The target was a phosphonate metabolism protein of the transferase hexapeptide repeat family.

Target sequence: MPHIDRFPEPDKKLGEEPRIHPTCVVRNSSVGAWTDLGAHTSLVDSSFGDYSYTAGDVQIIYSDIGKYCSIASHVRINPGNHPQWRVTQHHLTYRRRQYGLGEKDDEAFFQWRKDHACSIGHDVWIGHGAVIMPGVTIGTGAIVGSGAVVTKDIGPYQVAVGVSAKVIKQRFPDPIVERLLESHWWEWDRATLEERFEDLLDLETFLKKYV

Starting nanobody, numbered sequentially along the chain: QVQLVESGGGLVQAGGSLRLSCAASGRTDSLLVMGWFRQAQGKEREFVATIRLFLGTTYYTNSVKGRFTISRDDATNTVYLQMNSLKPEDTAIYYCAATDNFYNRYQTSEKAYLYWGQGTQVTVSS

Computed backbone of the complex, before any changes:
Amino acid sequence: MPHIDRFPEPDKKLGEEPRIHPTCVVRNSSVGAWTDLGAHTSLVDSSFGDYSYTAGDVQIIYSDIGKYCSIASHVRINPGNHPQWRVTQHHLTYRRRQYGLGEKDDEAFFQWRKDHACSIGHDVWIGHGAVIMPGVTIGTGAIVGSGAVVTKDIGPYQVAVGVSAKVIKQRFPDPIVERLLESHWWEWDRATLEERFEDLLDLETFLKKYV
Amino acid sequence: QVQLVESGGGLVQAGGSLRLSCAASGRTDSLLVMGWFRQAQGKEREFVATIRLFLGTTYYTNSVKGRFTISRDDATNTVYLQMNSLKPEDTAIYYCAATDNFYNRYQTSEKAYLYWGQGTQVTVSS
Repeated sequence: MPHIDRFPEPDKKLGEEPRIHPTCVVRNSSVGAWTDLGAHTSLVDSSFGDYSYTAGDVQIIYSDIGKYCSIASHVRINPGNHPQWRVTQHHLTYRRRQYGLGEKDDEAFFQWRKDHACSIGHDVWIGHGAVIMPGVTIGTGAIVGSGAVVTKDIGPYQVAVGVSAKVIKQRFPDPIVERLLESHWWEWDRATLEERFEDLLDLETFLKKYV
Repeated sequence: QVQLVESGGGLVQAGGSLRLSCAASGRTDSLLVMGWFRQAQGKEREFVATIRLFLGTTYYTNSVKGRFTISRDDATNTVYLQMNSLKPEDTAIYYCAATDNFYNRYQTSEKAYLYWGQGTQVTVSS
């Protein structure tokens, strides 16, 4: 049986300019250097730090995303809350113009949504199909398991899984976590990163040299 | 390395106003949040206000809501704390803080903040 490779992944070359797939929607957002927004990514009213990427089919709004994040496909960050305290929670009460029910949409409601922004630290791995609910903070170095629904904050270097997600372990013991946070390695400029790259491959070596 | 410099503290009568400034310099491009904390004599340092540097959204401790406003200059890494209707209970050393990291939902924990200013004294007399 011959091996078939009909749509091979080409060798990507990233650089100072963000790589944004033509199918993406990017609106009112900042996107850093060495970044890769995969196909069908929507990034709206958000910041997206250096070296972070999405694998595709990702939707992000009202969120700050740090550096070196790995965001798997089908991740949803900050799905909008509806006004459940109103007589109806239907969007016609805040998307008034398209229904002919007012000259302006409900700006206060959209400000309320923005006030529940999500925060994603550095070196965060968000697994395939995870949902990050409004207002959640995910600390630097954390892992979110595939398919998780995250309703509460996840601390640095914690691993959380499930629906609703719960922290099940840490990547490292607390003393190591503290040292990694103090290293600020994600702030290394490009030249420093190139010089020190091999040291990122081994924890003991890294800690001995830089912390 | 980020340096934070506060200014604008001083003595003011109850009911008065002050505006604190905090200028950030150095490697500021990775900063995500700036905020204000305060420490009264004999008390623990407490959260006052935060602002997200990209989204501009703000959060306040309950005791200052409606009286204090945190803001930023879009052109610089300078944040302000406008303090109106000051009370003797607002007397404290006010610290500017900044972070490139997230710790909790509103960044109200001291643990979330990496860089700190030297503090500026605010004294509200009766």

All structures and binding outcomes described here came from computation, not from experiment.

## Variant 1: L32K+L114F

With L32K+L114F installed, the nanobody was predicted to be a better binder than the starting design. In CDR1, Leu32 had made no steady contact, whereas Lys32 formed a salt bridge with target Asp64. In CDR3, Leu114 had packed against target His184, and the larger Phe114 reached Leu181 as well. Either gain could have contributed, and both substitutions entered the running best.

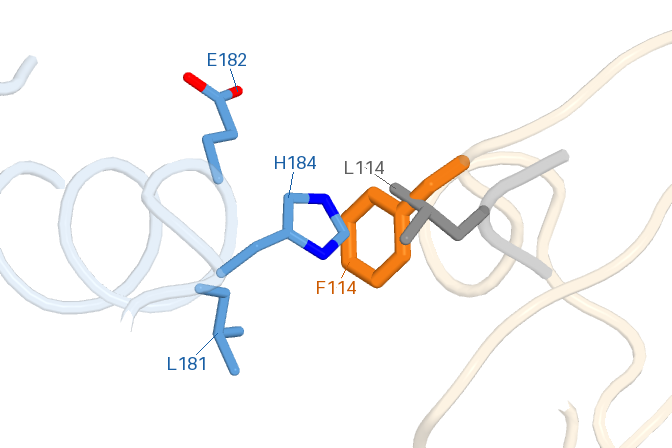
L114F near target Leu181, Glu182 and His184, with the old side chain in gray, the new one in orange and target residues in blue. The close-ups each come from a single predicted structure, whose polar contacts are dashed; some don't hold up in repeat predictions, and the text doesn't count them.

## Variant 2: S30K+F102W

S30K+F102W was predicted to impair binding and was not kept. Like the serine it replaced, Lys30 in CDR1 only grazed the target. In CDR3, Phe102 had packed against target Asp64, Ser119, Ile120 and Thr137, but Trp102 retained only the first two. Binder Arg105 also lost its salt bridge to target Asp153. The bulkier ring may have fitted poorly, although its effect was not isolated.

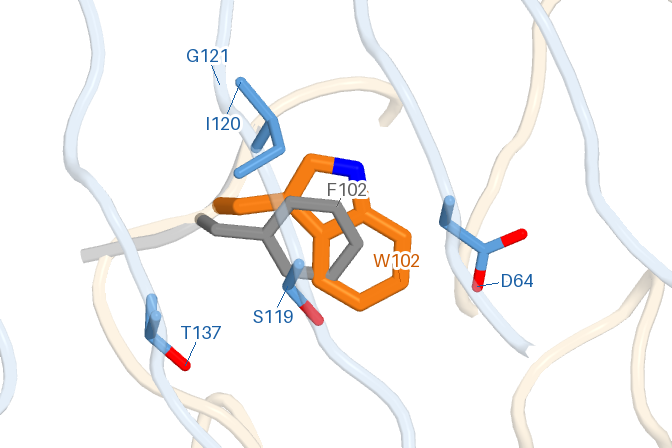
F102W with target Asp64, Ser119, Ile120, Gly121 and Thr137.

## Variant 3: D100K+F114I

The sequence containing D100K+F114I was predicted to bind more loosely than the running best and was set aside. Lys100 in CDR3 turned a like-charge approach to target Glu187 into a salt bridge, but gave up the hydrogen bonds from Asp100 to target His184 and Trp186. Ile114 kept the contact with target His184 and lost Leu181. The new charge pairing apparently did not offset the combined losses.

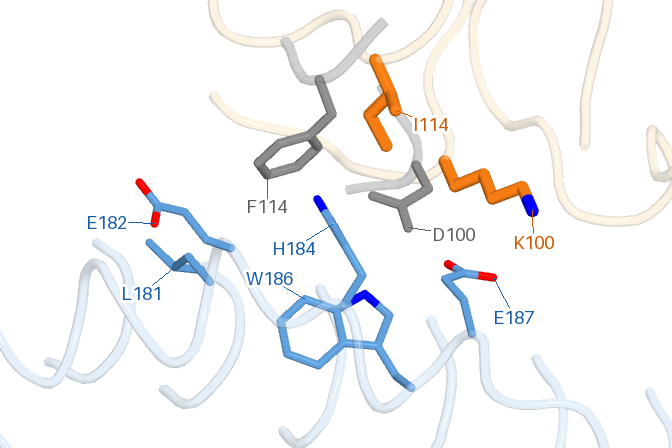
D100K+F114I with target Leu181, Glu182, His184, Trp186 and Glu187.

## Variant 4: N101V

For N101V, predicted affinity was much higher than for the running best. Asn101 in CDR3 had only brushed target His122, Thr140 and Trp186, whereas Val101 packed against Thr140 and Trp186. Neighboring binder Phe102 also gained a backbone-to-backbone hydrogen bond with target Thr140. A compact, nonpolar side chain probably seated the loop better than a polar amide had. This variant became the running best.

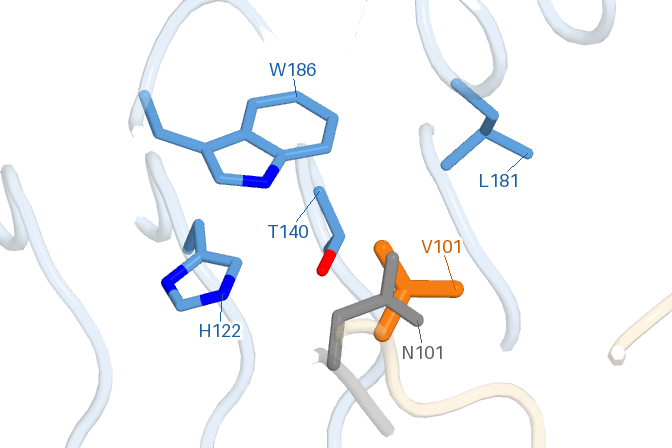
N101V with target His122, Thr140, Leu181 and Trp186.

## Variant 5: V101D+F114L

With V101D+F114L installed, the nanobody was predicted to be a far poorer binder, and neither substitution was retained. Asp101 hydrogen-bonded to target Thr140 and touched His122, but lost the valine's packing on Trp186. Phe114 had by now engaged target Leu181, Glu182 and His184, of which Leu114 reached only His184. Binder Lys32 also lost its salt bridge. The penalty could not be divided between the two substitutions.

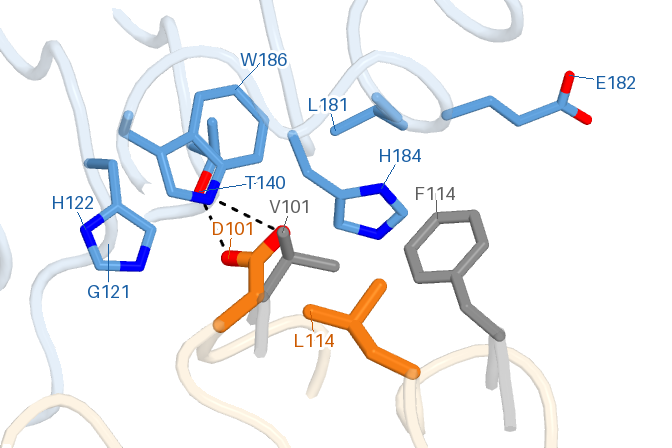
V101D+F114L with target Gly121, His122, Thr140, Leu181, Glu182, His184 and Trp186.

## Variant 6: R52L+Y103Q

R52L+Y103Q caused a large impairment in modelled binding and was dropped. Arg52 in CDR2 had hydrogen-bonded to target Ser119 and Thr137, which the nonpolar Leu52 side chain could not do. In CDR3, Gln103 kept the tyrosine's contact with target Pro156 but not with Leu181. The backbone hydrogen bond from binder Phe102 to target Thr140 also disappeared. Both substitutions plausibly contributed.

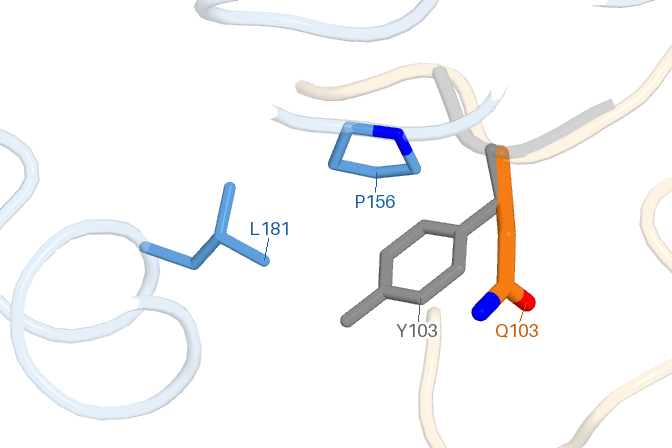
Y103Q with target Pro156 and Leu181.

## Variant 7: Y103L

The sequence containing Y103L was predicted to bind much more loosely, so Tyr103 stayed. Leu103 lost the packing against target Pro156 and Leu181 and made only marginal contact with Thr137 and Asp153. Farther away, binder Arg52 replaced Lys32 as the salt-bridge partner of target Asp64. Hydrophobicity alone seemed insufficient at position 103, where the length and flat face of the ring probably mattered.

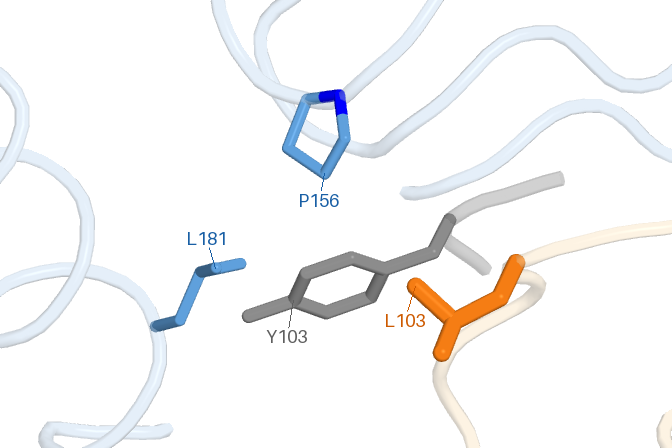
Y103L with target Pro156 and Leu181.

## Variant 8: R52N

For R52N, computed affinity was far lower than for the running best, which was retained. Asn52 lost the hydrogen bonds to both target Ser119 and Thr137, and nearby binder Leu55 shifted from target Tyr62 to Ala117. Asparagine can donate hydrogen bonds, but it was probably too short to reach the hydroxyl groups that arginine had engaged.

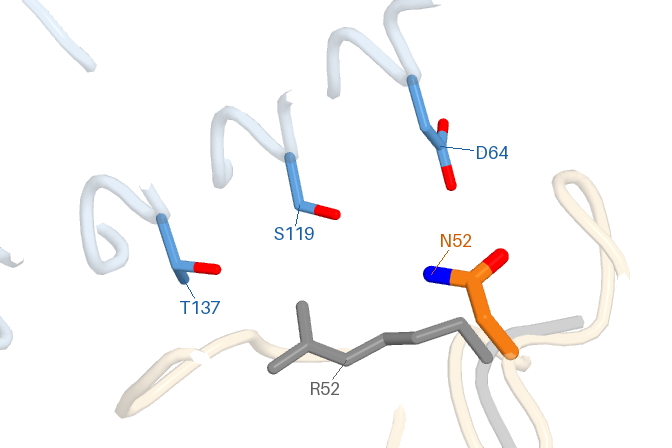
R52N with target Asp64, Ser119 and Thr137.

## Variant 9: F114L

With F114L installed, the nanobody was predicted to be a much weaker binder, so Phe114 remained. Leu114 packed against target His184 but not Leu181 or Glu182, and the salt bridge to target Asp64 passed from binder Lys32 to Arg52. This reversion suggested that the phenyl ring had contributed to the gain in variant 1. It also showed that the loss in variant 5 need not have come from Asp101.

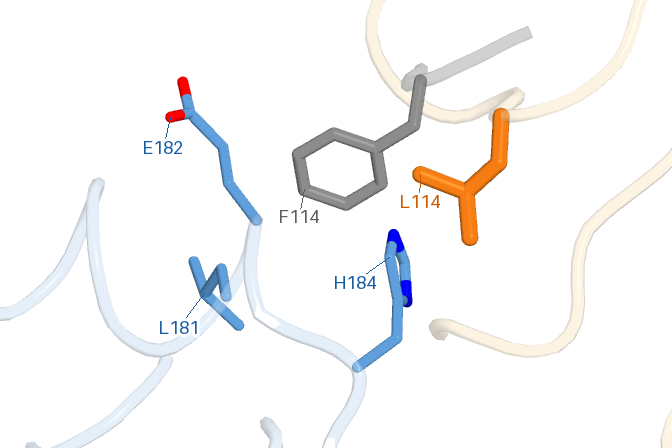
F114L with target Leu181, Glu182 and His184.

## Variant 10: R105A+Y115H

R105A+Y115H was a large setback for predicted binding and was not carried forward. Arg105 in CDR3 had formed a salt bridge with target Asp153, packed against it and hydrogen-bonded to the backbone of Gly135. Ala105 kept only a main-chain hydrogen bond to Asp153. His115 lost the tyrosine's faint contact with target His184. Removal of the arginine was the likelier cause, though the pair did not establish this.

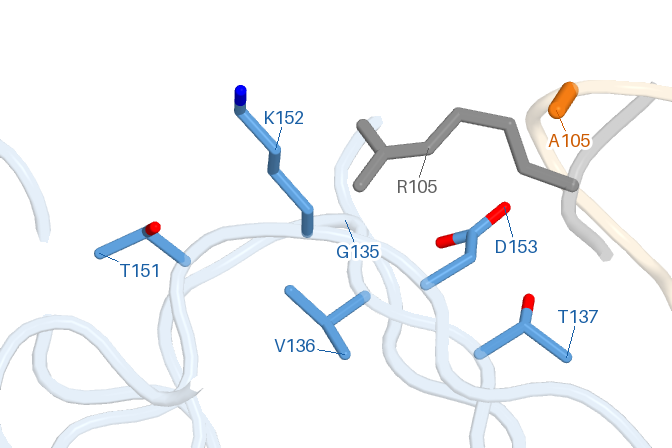
R105A with target Gly135, Val136, Thr137, Thr151, Lys152 and Asp153.

## Variant 11: F114I

The sequence containing F114I was predicted to bind far less tightly and was discarded. Like leucine, Ile114 contacted target His184 without reaching Leu181 or Glu182. Binder Val101 also lost its packing against target Thr140 and Trp186. These aliphatic side chains appeared unable to cover the same surface as the ring, whose loss may have unsettled other parts of CDR3.

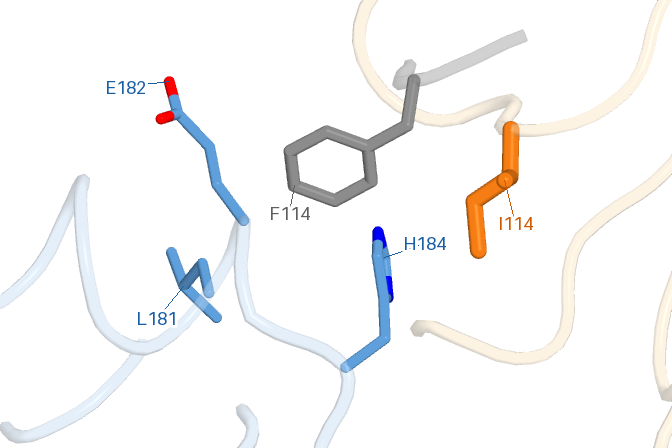
F114I with target Leu181, Glu182 and His184.

## Variant 12: R52N+D100L

For R52N+D100L, predicted affinity fell far below that of the running best, which stood. The complex could not be modelled with confidence, so no new contacts could be assigned. The substitutions removed the side chains that had hydrogen-bonded to target Ser119 and Thr137 (Arg52) and to His184 and Trp186 (Asp100). Because R52N alone had carried a large penalty, the effect of Leu100 remained unresolved.

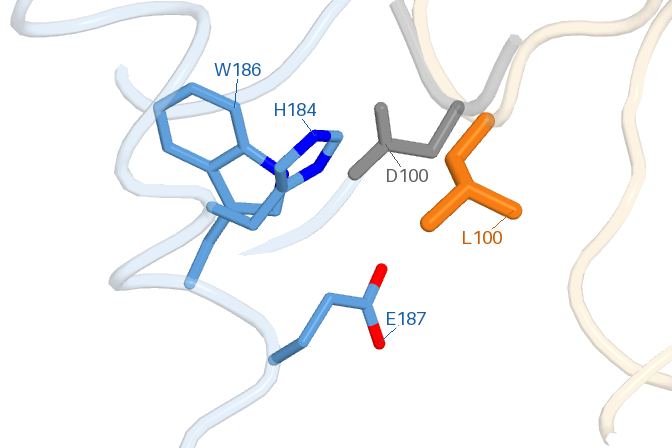
D100L with target His184, Trp186 and Glu187.

## Variant 13: R52Q

With R52Q installed, the nanobody was predicted to be an inferior binder, and Arg52 was kept. Gln52 preserved the hydrogen bond to target Ser119 but not the one to Thr137, while binder Phe102 lost contact with target Asp64. The penalty was smaller than with the shorter asparagine, consistent with a need for reach, although arginine's charge may also have helped.

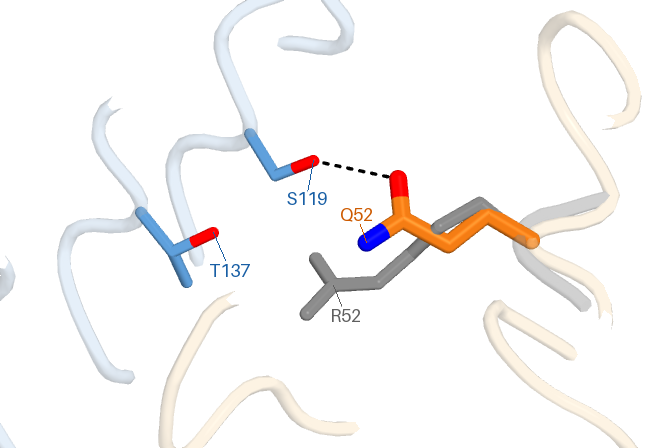
R52Q with target Ser119 and Thr137.

## Variant 14: F102Y

F102Y made essentially no difference to predicted binding, and the running best kept Phe102. Tyr102 preserved the packing against target Asp64, Ser119, Ile120 and Thr137 and the backbone hydrogen bond with Thr140. It added a hydrogen bond to Asp64 and contact with Gly121. These additions brought no clear benefit, perhaps because the cost of removing water from the hydroxyl group offset them.

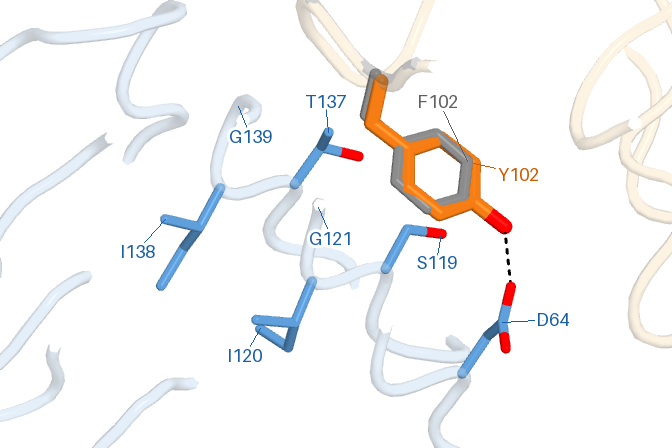
F102Y with target Asp64, Ser119, Ile120, Gly121, Thr137, Ile138 and Gly139.

## Variant 15: V101H

The sequence containing V101H was predicted to bind much more weakly, so Val101 remained. His101 packed against and hydrogen-bonded to target Thr140 but lost contact with Trp186. Asparagine, aspartate and histidine had all failed to pack against that tryptophan, suggesting that a small hydrophobic side chain suited the site better than a polar one.

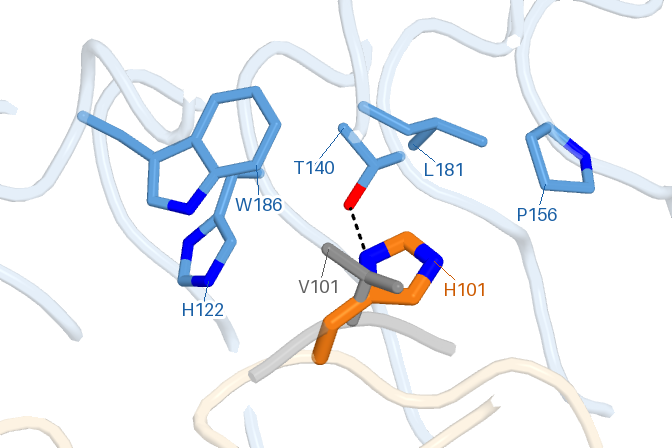
V101H with target His122, Thr140, Pro156, Leu181 and Trp186.

## Variant 16: R105Q

For R105Q, modelled affinity was lower than for the running best, and the substitution was not adopted. Gln105 kept the main-chain hydrogen bond to target Asp153 but lost the salt bridge, the packing and the hydrogen bond to the backbone of target Gly135. A neutral amide apparently could not replace a long, positively charged side chain beside this aspartate.

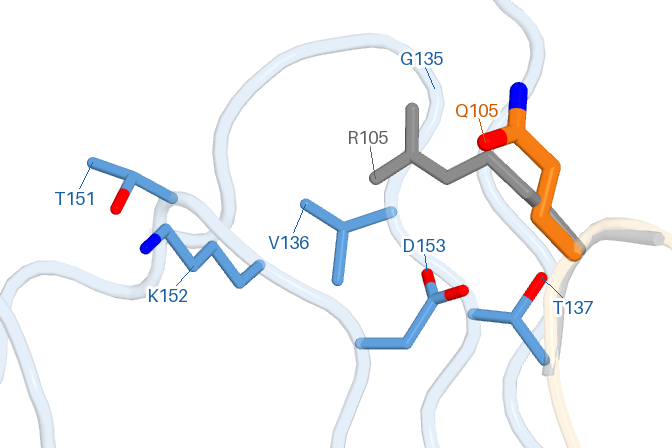
R105Q with target Gly135, Val136, Thr137, Thr151, Lys152 and Asp153.

## Variant 17: R27K

With R27K installed, the nanobody was predicted to be an equivalent binder, and the running best did not change. Arg27 in CDR1 had hydrogen-bonded to the backbone of target Glu187, whereas Lys27 made no persistent contact. That bond therefore seemed to contribute little, at least when the positive charge was preserved.

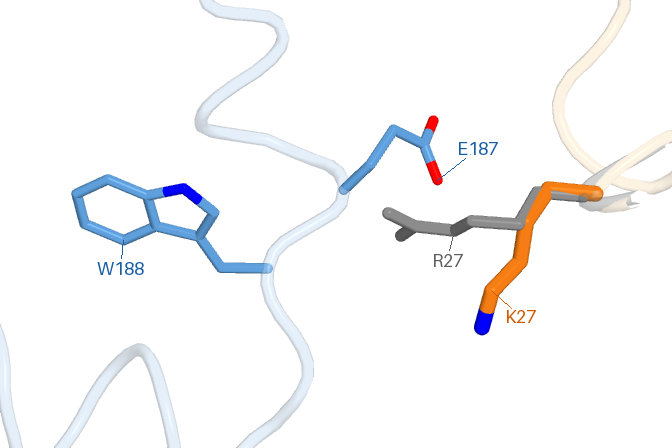
R27K with target Glu187 and Trp188.

## Variant 18: L55D+F114S

L55D+F114S impaired predicted binding and was not kept. In CDR2, Asp55 lost the leucine's packing against target Tyr62. Ser114 only grazed target His184, and binder Arg105 lost its salt bridge to target Asp153. Both substitutions replaced hydrophobic contacts with small polar groups. The contacts did not explain why the penalty was smaller than for F114L or F114I alone.

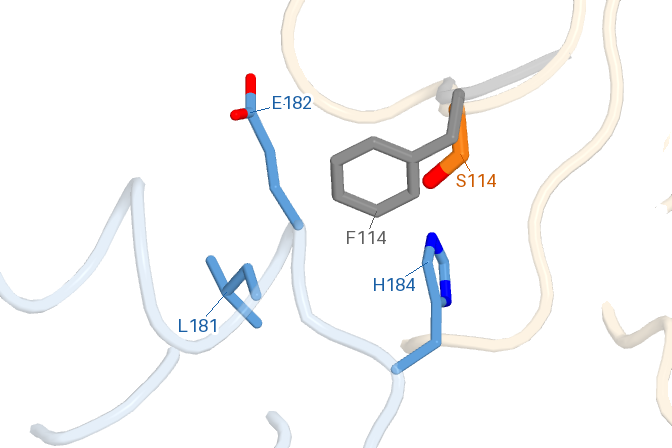
F114S with target Leu181, Glu182 and His184.

## Final design and preferences of the target

The best design overall was variant 4, carrying L32K+N101V+L114F. It had a confidently modelled interface and was predicted to bind far better than the starting nanobody.

Final sequence: QVQLVESGGGLVQAGGSLRLSCAASGRTDSLKVMGWFRQAQGKEREFVATIRLFLGTTYYTNSVKGRFTISRDDATNTVYLQMNSLKPEDTAIYYCAATDVFYNRYQTSEKAYFYWGQGTQVTVSS

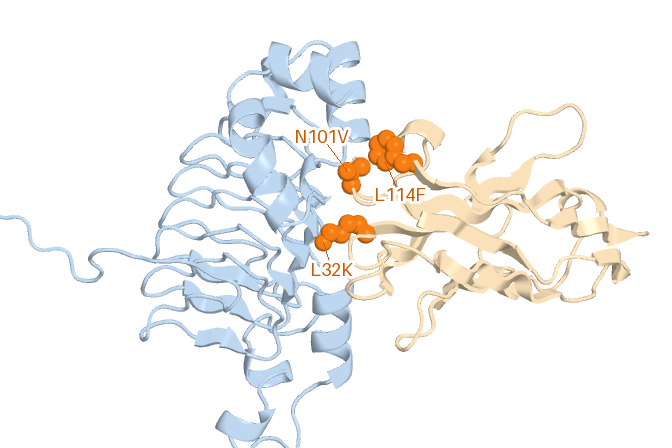
The final complex, with the target in pale blue, the binder in pale orange and the side chains that differ from the start as orange spheres.

The predictions favored an interface carried mainly by CDR3. They preferred a compact hydrophobic valine at binder position 101, against target Thr140 and Trp186, and aromatic rings at three sites: phenylalanine or tyrosine at 102, against target Asp64, Ser119, Ile120 and Thr137; tyrosine at 103, against Pro156 and Leu181; and phenylalanine at 114, across Leu181, Glu182 and His184.

They also favored long, positively charged side chains, with binder Arg52 reaching target Ser119 and Thr137 and binder Arg105 pairing with target Asp153. Binder Lys32, Leu55 and Asp100 made plausible contributions, but none was tested alone. Position 27 tolerated lysine.

The changes to avoid, according to the predictions, were shorter neutral residues at 52 or 105, polar residues at 101, and aliphatic replacements for the rings at 103 and 114. Tryptophan at 102 was suspect but not isolated. A new hydrogen bond or salt bridge did not by itself improve predicted binding, particularly when existing packing was lost.